Shaping a nanobody to the helical face of FrmR

An arginine reaches out from a helix of the regulator protein FrmR, near the middle of the site studied here. Further arginines line the same helix, while a neighbouring helix offers glutamines, alanines and glycines. The binder is a nanobody of 118 residues.

Target sequence: MPHSAEDKQRAITRLRRIRGQAEALERAVEAGSDCAPILQQLAAMRGAVHGLMTDLLDSHVRETLMAQPSAAPQALDETLTLLRSYLK

Starting nanobody: QVKLEESGGGLVQAGGSLRLSCAASGSVSSIRDIGWFRQAPGKEREFVADITWRENIIYYADSVKGRFTIYRDNYKNTVYLQMNSLKPEDTAVYYCNADDKTTSALYWGQGTQVTVSS

Structure prediction before any mutation:
């Protein structure tokens, strides 16, 4: 979970964006929009969700590794880089 | 890596219009979305509108739908927020924000004041 106020605010910003996207998608479905535009909107929303997941994972790994007295900062950065590559 | 510059704020009477601009520079190919948030005194920053950088998929908060229009000029790397039928409750500092698809970074503009007098 994000500990810093900055990390928390960044996550909340991403959540507020995702919520706005979901509300717009709901209205598009109610209006009877065609399937292709709906799928395009879903794909864009998936990208925003992926960004939030990456951000939260970065925060979690950084907090977990920095709680260890012997953790090396270089090892933390390498671990975050690897995890980001799997999440792409 | 991404720099955002806002402009277009000002003082306007209720019912009036303003157009905000958000010019993006730097690593603009890494942008996923550019959006607008606003913050009134004593309130939390709230979502206003968003546009995806390449797909032009547009989202609005319920409070501004029908009055505000977000759009992009691909030639200028600039996102606009056309604000019509302005109300005193639209008074706030407006910030543009870019979400980066290659990092966990969010980029903010400096903010531009919009004041709507009754």
């Amino acid at each position: 979970m994000p500990h810093s106020a900055e990390d928390k605010q960044r996550a909340i910003t991403r959540l507020r964006r995702i919520r706005g996207q979901a509300e717009a998608l709901e209205r598009a479905v109610e209006a009877g929009s065609d399937c292709a535009p709906i799928l395009q909107q879903l794909a864009a929303m998936r990208g925003a969700v992926h960004g939030l997941m990456t951000d939260l994972l970065d925060s979690h790994v950084r907090e977990t590794l920095m709680a260890q007295p012997s953790a090396a900062p270089q090892a933390l950065d390498e671990t975050l880089t690897l995890l980001r590559s799997y999440l792409k | 890596q991404v720099k955002l510059e806002e402009s277009g704020g000002g003082l306007v009477q209720a019912g009036g219009s303003l157009r905000l601009s958000c010019a993006a520079s730097g690593s603009v190919s890494s942008i996923r979305d550019i959006g607008w948030f606003r913050q009134a005194p004593g309130k939390e920053r709230e979502f206003v509108a968003d546009i995806t950088w390449r797909e032009n998929i547009i989202y609005y908060a319920d409070s501004v739908k029908g009055r505000f229009t977000i759009y992009r000029d691909n030639y200028k790397n600039t996102v606009y927020l056309q604000m019509n039928s302005l109300k005193p409750e639209d008074t706030a500092v407006y910030y543009c924000n870019a979400d980066d698809k290659t990092t966990s970074a969010l980029y903010w503009g400096q903010g531009t004041q919009v004041t709507v007098s009754s």

Every structure and every effect on binding here is computed, not measured. Numbering runs sequentially along each chain, with no antibody scheme applied.

The central arginine is the target's Arg17. In the starting model it forms salt bridges with the nanobody's Asp33 in CDR1 and Asp50 in CDR2. CDR2 also lies against the target's Gln21, Ala24, Gln40 and Gln41, and CDR3 reaches its Arg10, Thr13 and Arg14. Each step alters the nanobody and is compared with the baseline, the best design so far.

The first step changes tyrosine 59 to asparagine and alanine 105 to glutamate, and predicted binding falls. Tyr59 in CDR2 rests on the target's Gly20, Gln21 and Ala24, while Ala105 in CDR3 only grazes its Arg14. The variant has no reliable pose. Losing the ring may matter, but the two changes cannot be separated.

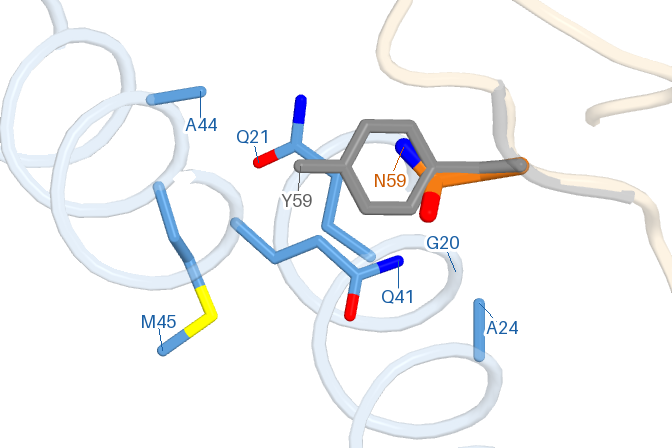
Tyrosine 59 to asparagine, overlaid on the earlier design's pose near Gly20, Gln21 and Ala24, with the old side chain gray, the new one orange and target residues blue. Only one of the repeated predictions is pictured each time, with dashes for its possible hydrogen bonds; the description keeps to bonds found in a majority of the models.

Relative to the baseline, changing tyrosine 59 to glutamine alone makes the modelled interaction weaker. Again the complex cannot be placed with confidence. The target's Gly20 and Ala24 leave a flat patch of helix exposed, which a broad ring probably covers better than a flexible amide does.

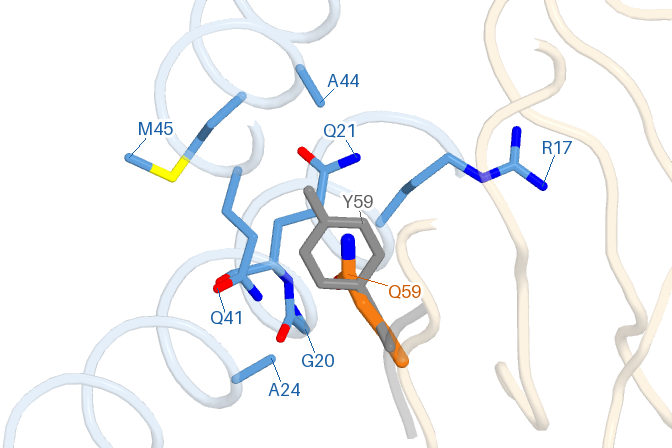
Tyrosine 59 to glutamine, with the target's Gly20, Gln21 and Ala24.

The variant that changes aspartate 100 to leucine and leucine 106 to glutamine, both in CDR3, roughly keeps the baseline's predicted strength. Neither residue at 100 touches the target steadily. Gln106 retains the leucine's packing on the target's Arg10 and Thr13 but loses Arg14. The nanobody's Asp99 may compensate, since it now packs on Arg14 and forms a salt bridge with Arg17. The pair is not kept.

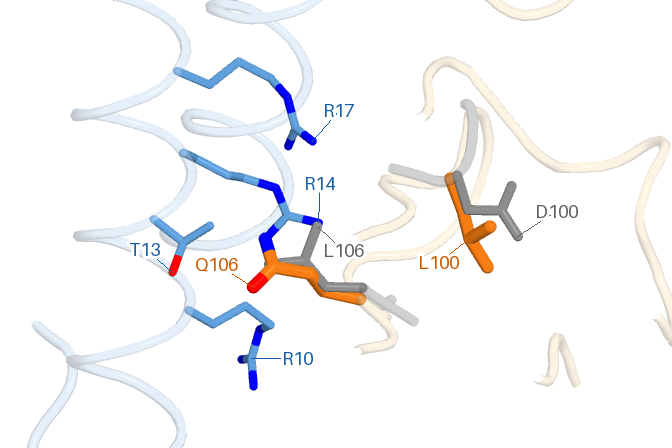
Leucine 106 to glutamine and aspartate 100 to leucine, with the target's Arg10, Thr13 and Arg14.

It would seem that changing tyrosine 59 to phenylalanine and leucine 106 to arginine leaves predicted affinity lower. No dependable pose emerges. Phenylalanine preserves the ring but lacks the hydroxyl, and Arg106 would bring positive charge beside the target's Arg10 and Arg14. Either could be responsible.

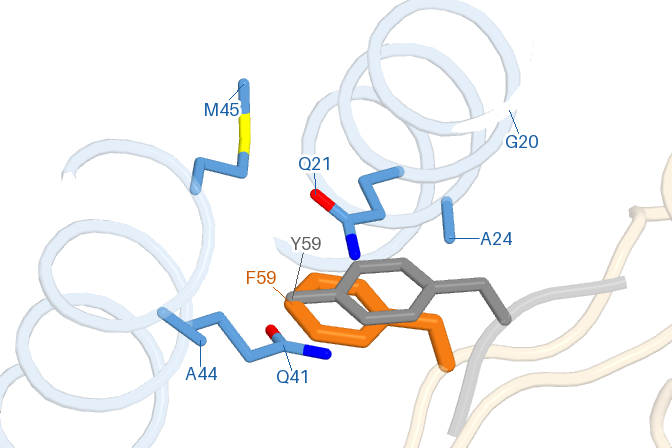
Tyrosine 59 to phenylalanine, with the target's Gly20, Gln21 and Ala24.

Changing isoleucine 57 to threonine in CDR2 is expected to make the binder neither tighter nor looser. The isoleucine packs on the target's Gln40 and Gln41, whereas the smaller threonine meets only Gln41. The Gln40 contact therefore appears to contribute little here, and the starting design remains the baseline.

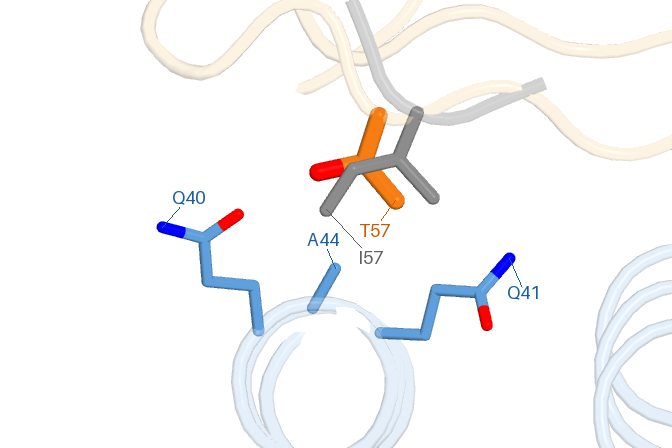
Isoleucine 57 to threonine, with the target's Gln40, Gln41 and Ala44.

Predicted binding improves after the neighbouring change, isoleucine 58 to lysine. Both residues merely brush the target's Gln41, so their contacts do not explain the gain. Lysine may simply suit an exposed position better. This variant becomes the baseline.

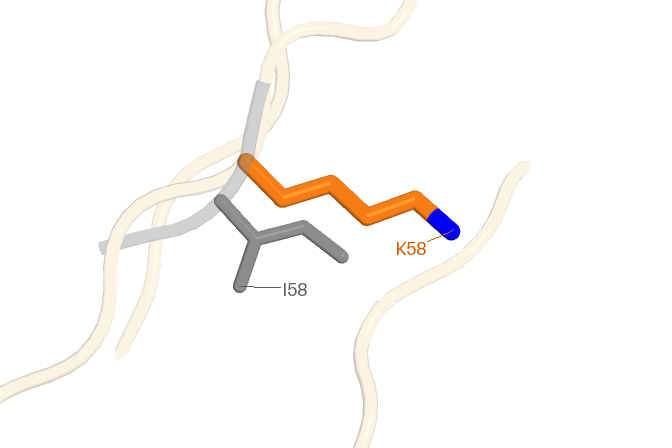
Isoleucine 58 to lysine, with no target residue near enough to draw.

Against this baseline, changing aspartate 100 to glutamate and leucine 106 to glutamine weakens the computed interaction. Asp100 has no steady partner, Leu106 packs on the target's Arg10, Thr13 and Arg14, and the variant's pose is uncertain. Gln106 was tolerated earlier alongside Leu100, so its effect may depend on the rest of the design.

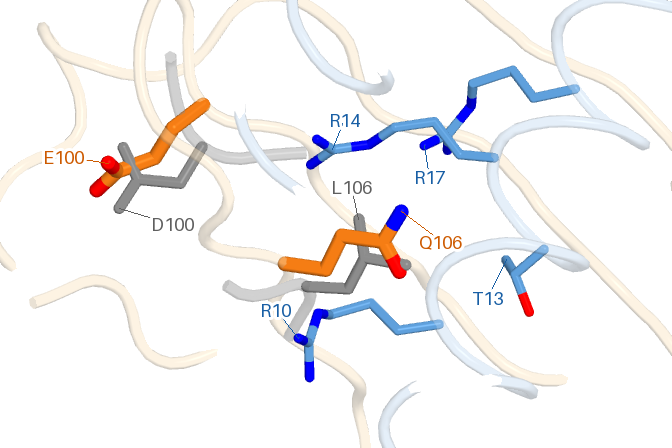
Leucine 106 to glutamine and aspartate 100 to glutamate, with the target's Arg10, Thr13 and Arg14.

The variant that changes valine 28 to isoleucine in CDR1 and aspartate 100 to glutamate holds about the baseline's modelled strength. Neither position makes lasting contact with the target, before or after. A hydrogen bond from the backbone of the nanobody's Ser104 to the target's Arg10 disappears at no evident cost. The baseline stands.

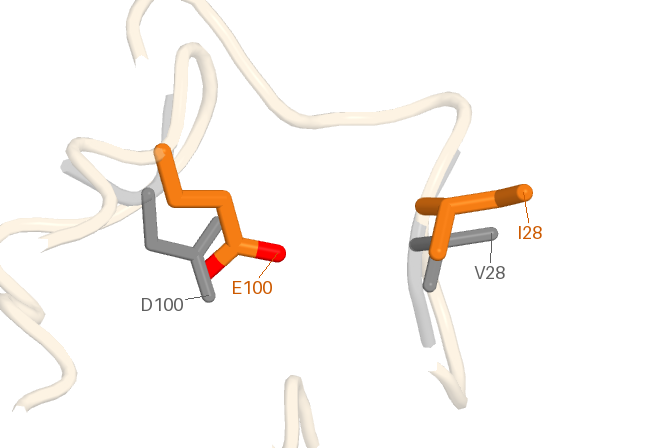
Aspartate 100 to glutamate and valine 28 to isoleucine, with no target residue within drawing range.

Changing isoleucine 57 to glutamine and leucine 106 to tryptophan appears to leave predicted affinity lower. The original side chains pack on separate patches of the target, Ile57 on Gln40 and Gln41, and Leu106 on Arg10, Thr13 and Arg14. With no trustworthy pose for the variant, the polarity of glutamine and the bulk of tryptophan both remain possible causes.

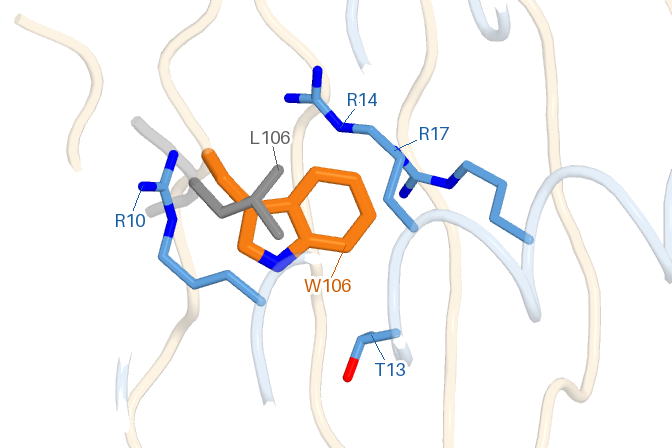
Leucine 106 to tryptophan, with the target's Arg10, Thr13 and Arg14.

Changing serine 104 to asparagine in CDR3 likely leaves the modelled binder about as tight as the baseline. Asn104 keeps the backbone hydrogen bond to the target's Arg14 but gives up the serine's contacts with Arg10, Asp55 and Asp58. In exchange it packs on the target's Gly51 and Thr54 and hydrogen bonds to the Gly51 backbone. The trade seems even, and the baseline keeps serine.

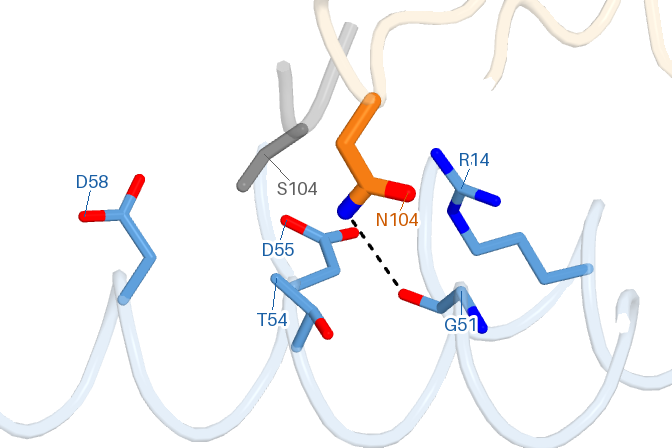
Serine 104 to asparagine, with the target's Arg14, Gly51, Thr54 and Asp55.

Predicted binding drops sharply after changing arginine 32 to lysine and aspartate 33 to arginine in CDR1. In the baseline, Arg32 packs on the target's Gly47 and hydrogen bonds to its backbone, while Asp33 now only skims Arg17 and Gln21. The variant finds no convincing pose. Repulsion between Arg33 and the target's Arg17 is plausible, although the lysine may share the blame.

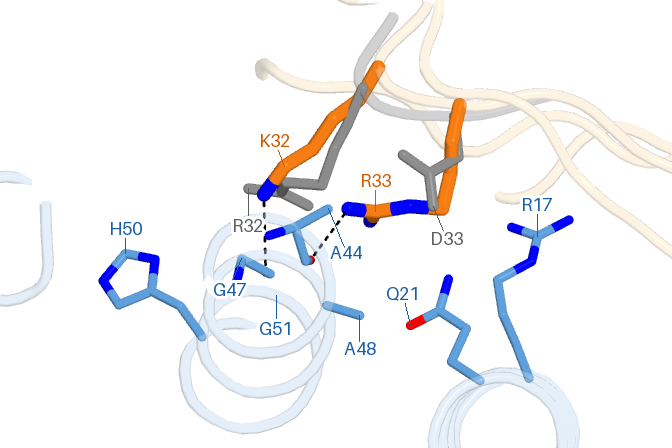
Arginine 32 to lysine and aspartate 33 to arginine, with the target's Arg17, Gln21 and Gly47.

Relative to the baseline, changing tyrosine 59 to glutamine and leucine 106 to tyrosine makes the computed interaction much weaker. In this baseline Tyr59 packs on the target's Gln21, Ala24 and Gln41 and hydrogen bonds to the Gln41 backbone, and Leu106 still covers Arg10, Thr13 and Arg14. The new pose is unreliable. Gln59 was unfavourable alone, and a bulky ring at 106 may add to the damage.

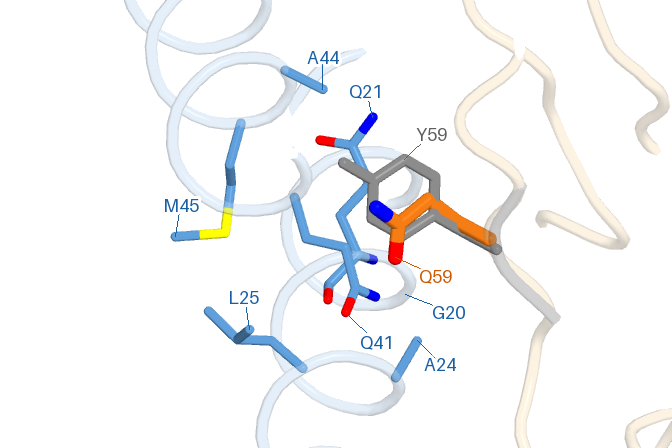
Tyrosine 59 to glutamine, with the target's Gln21, Ala24 and Gln41.

The variant that changes leucine 106 to proline loses predicted strength against the baseline. It has no well-defined pose. Proline restricts the CDR3 backbone and has a shorter reach than leucine, so it probably cannot reproduce the packing on the target's Arg10, Thr13 and Arg14.

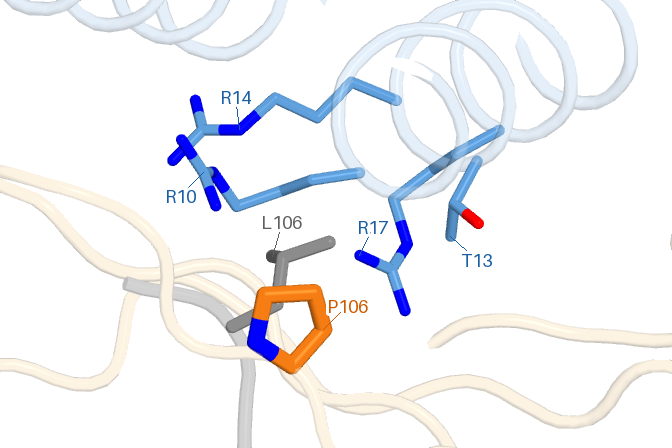
Leucine 106 to proline, with the target's Arg10, Thr13 and Arg14.

It would seem that changing aspartate 33 to phenylalanine and asparagine 56 to glycine leaves predicted affinity far higher. Where Asp33 hardly met the target, Phe33 packs on its Arg17, Gln21, Ala44 and Ala48, spanning both helices. An aromatic ring can lie against an arginine while covering the small nonpolar alanines. Position 56 in CDR2 makes no steady contact in either form.

Elsewhere, the backbone of the nanobody's Lys58 gains a hydrogen bond to the target's Gln41, while its Asp50 loses packing on Arg17 and its Asn97 loses a backbone hydrogen bond to that arginine. The contacts point to the ring, though this step alone cannot assign credit. Both changes enter the baseline.

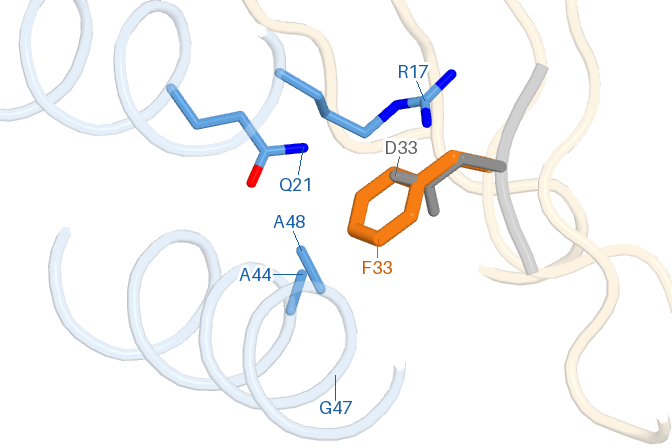
Aspartate 33 to phenylalanine, with the target's Arg17, Gln21, Ala44 and Ala48.

Changing leucine 106 to glycine is expected to make a far looser binder. Without a side chain, the position barely reaches the target's Arg10 and loses Thr13 and Arg14. New packing by the nanobody's Asp50 on the target's Arg17, and by Asp62 on Arg27, does not compensate. Leucine's value probably lies in covering the threonine and the hydrocarbon stems of the flanking arginines.

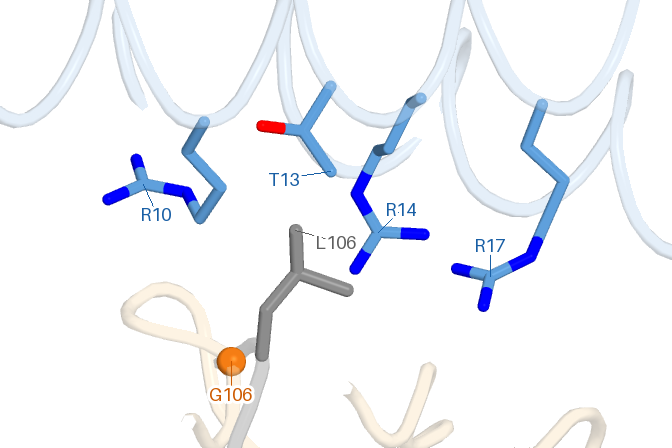
Leucine 106 to glycine, with the target's Arg10, Thr13 and Arg14.

Modelled binding is greatly reduced after changing phenylalanine 33 to aspartate, with Gly56 retained. A hydrogen bond to the target's Gln21 replaces the ring's packing across both helices, and the nanobody's Lys58 loses its bond to Gln41. This reversal isolates position 33 and supports phenylalanine as the main source of the earlier gain. Even beside an arginine, covering surface can apparently be worth more than an opposite charge.

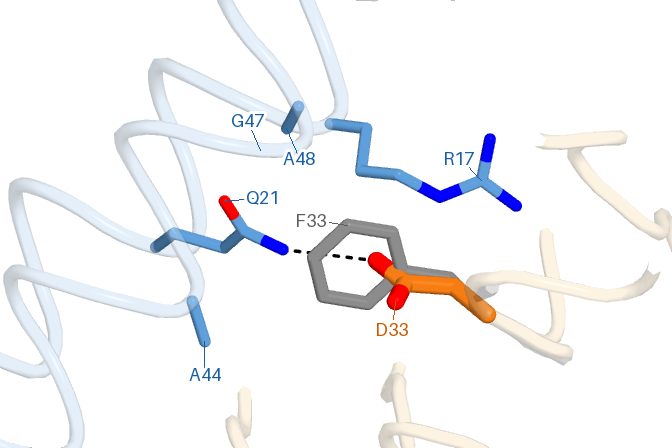
Phenylalanine 33 to aspartate, with the target's Arg17, Gln21, Ala44 and Ala48.

Relative to the baseline, changing isoleucine 57 to leucine and serine 104 to asparagine makes the predicted interaction stronger. Leu57 preserves the packing on the target's Gln40 and Gln41, and Asn104 again trades Arg10 and Asp55 for Gly51 and Thr54. The nanobody's Tyr59 gains packing on the target's Met45 and its Asp50 on Arg17, although Arg32 loses its hydrogen bond to Gly47. Asn104 alone was neutral on an earlier baseline, so the gain could come from the leucine, the combination or the altered surroundings. Both changes are carried forward.

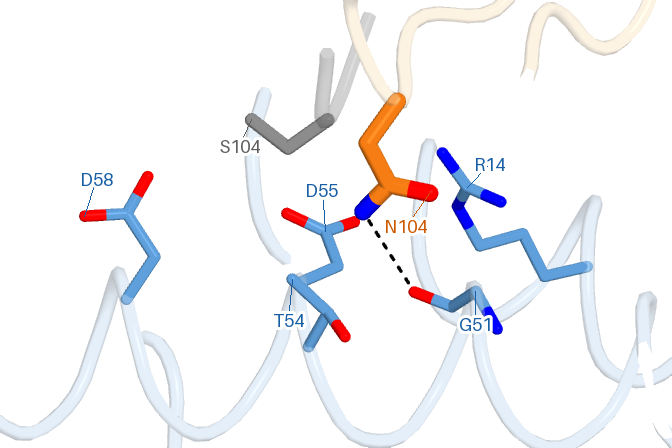
Serine 104 to asparagine, with the target's Arg14, Gly51 and Thr54.

The variant that changes aspartate 50 to isoleucine loses a great deal of computed strength. Asp50 packs on the target's Arg17, forms a salt bridge with it and hydrogen bonds to Gln21. Isoleucine can make neither polar interaction, and no credible pose results. Arg17 probably needs this charged partner even with Phe33 beside it.

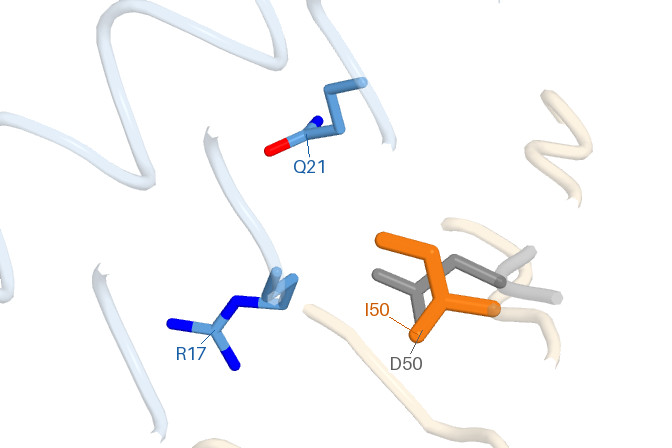
Aspartate 50 to isoleucine, with the target's Arg17 and Gln21.

Changing tyrosine 59 to arginine and asparagine 104 to aspartate appears to leave predicted affinity far lower. Arg59 still packs on the target's Gln21 and Ala24 but loses Gln41 and Met45. Asp104 keeps Arg14 and Thr54 but loses Gly51, as fits a side chain that cannot donate a hydrogen bond to a backbone carbonyl. The nanobody's Phe33 also slips off the target's Gln21. Both changes shed contacts, so neither can be blamed alone.

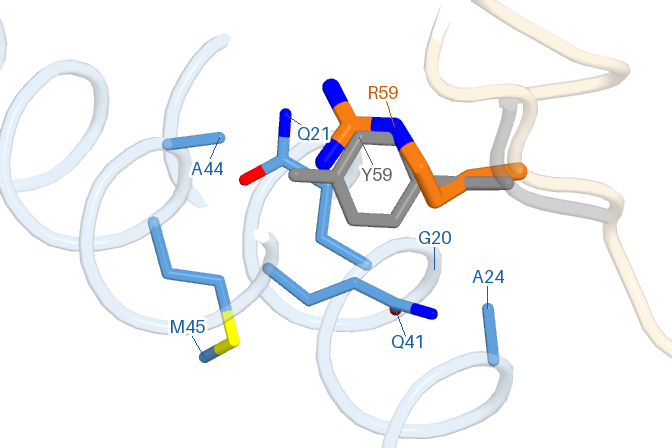
Tyrosine 59 to arginine, with the target's Gln21, Ala24, Gln41 and Met45.

The best design overall carries Phe33, Gly56, Leu57, Lys58 and Asn104. It is predicted to bind far better than the start, and its interface is modelled with confidence.

Final nanobody: QVKLEESGGGLVQAGGSLRLSCAASGSVSSIRFIGWFRQAPGKEREFVADITWREGLKYYADSVKGRFTIYRDNYKNTVYLQMNSLKPEDTAVYYCNADDKTTNALYWGQGTQVTVSS

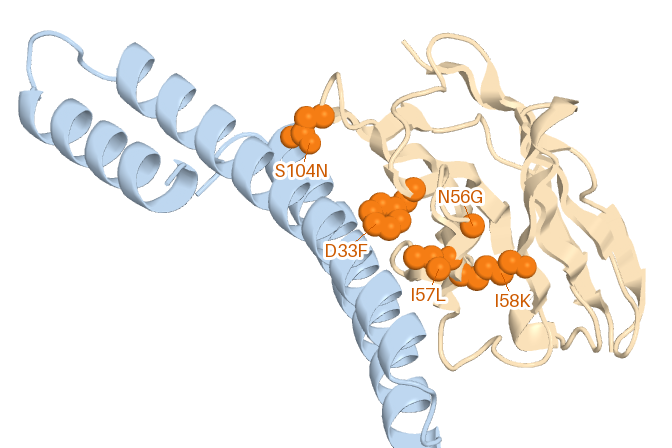
The final complex, with the target pale blue, the nanobody pale orange and side chains that differ from the start as orange spheres.

The predictions favour a binder that meets the target's Arg17 with two kinds of side chain: an aspartate at 50 to pair with the charge, and a phenylalanine at 33 to pack against it and reach Ala44 and Ala48. They also favour tyrosine at 59, lying across the target's Gln21, Ala24, Gln41 and Met45, and a medium-sized aliphatic residue such as leucine at 106, over Arg10, Thr13 and Arg14. The nanobody's Glu44, Asp62 and Asp99 pair with the target's Arg16, Arg27 and Arg14 respectively, though their importance is untested.

At the edges, the predictions favour lysine at 58, for unclear reasons, and leucine at 57 together with asparagine at 104. Positions 28, 56 and 100 offer no steady contact. The changes to avoid are replacing Tyr59, removing the acid at 50, returning to aspartate at 33, and putting glycine or proline at 106. Large rings at 106 and added arginines facing this arginine-rich helix also look unfavourable, though they were tried only alongside other changes.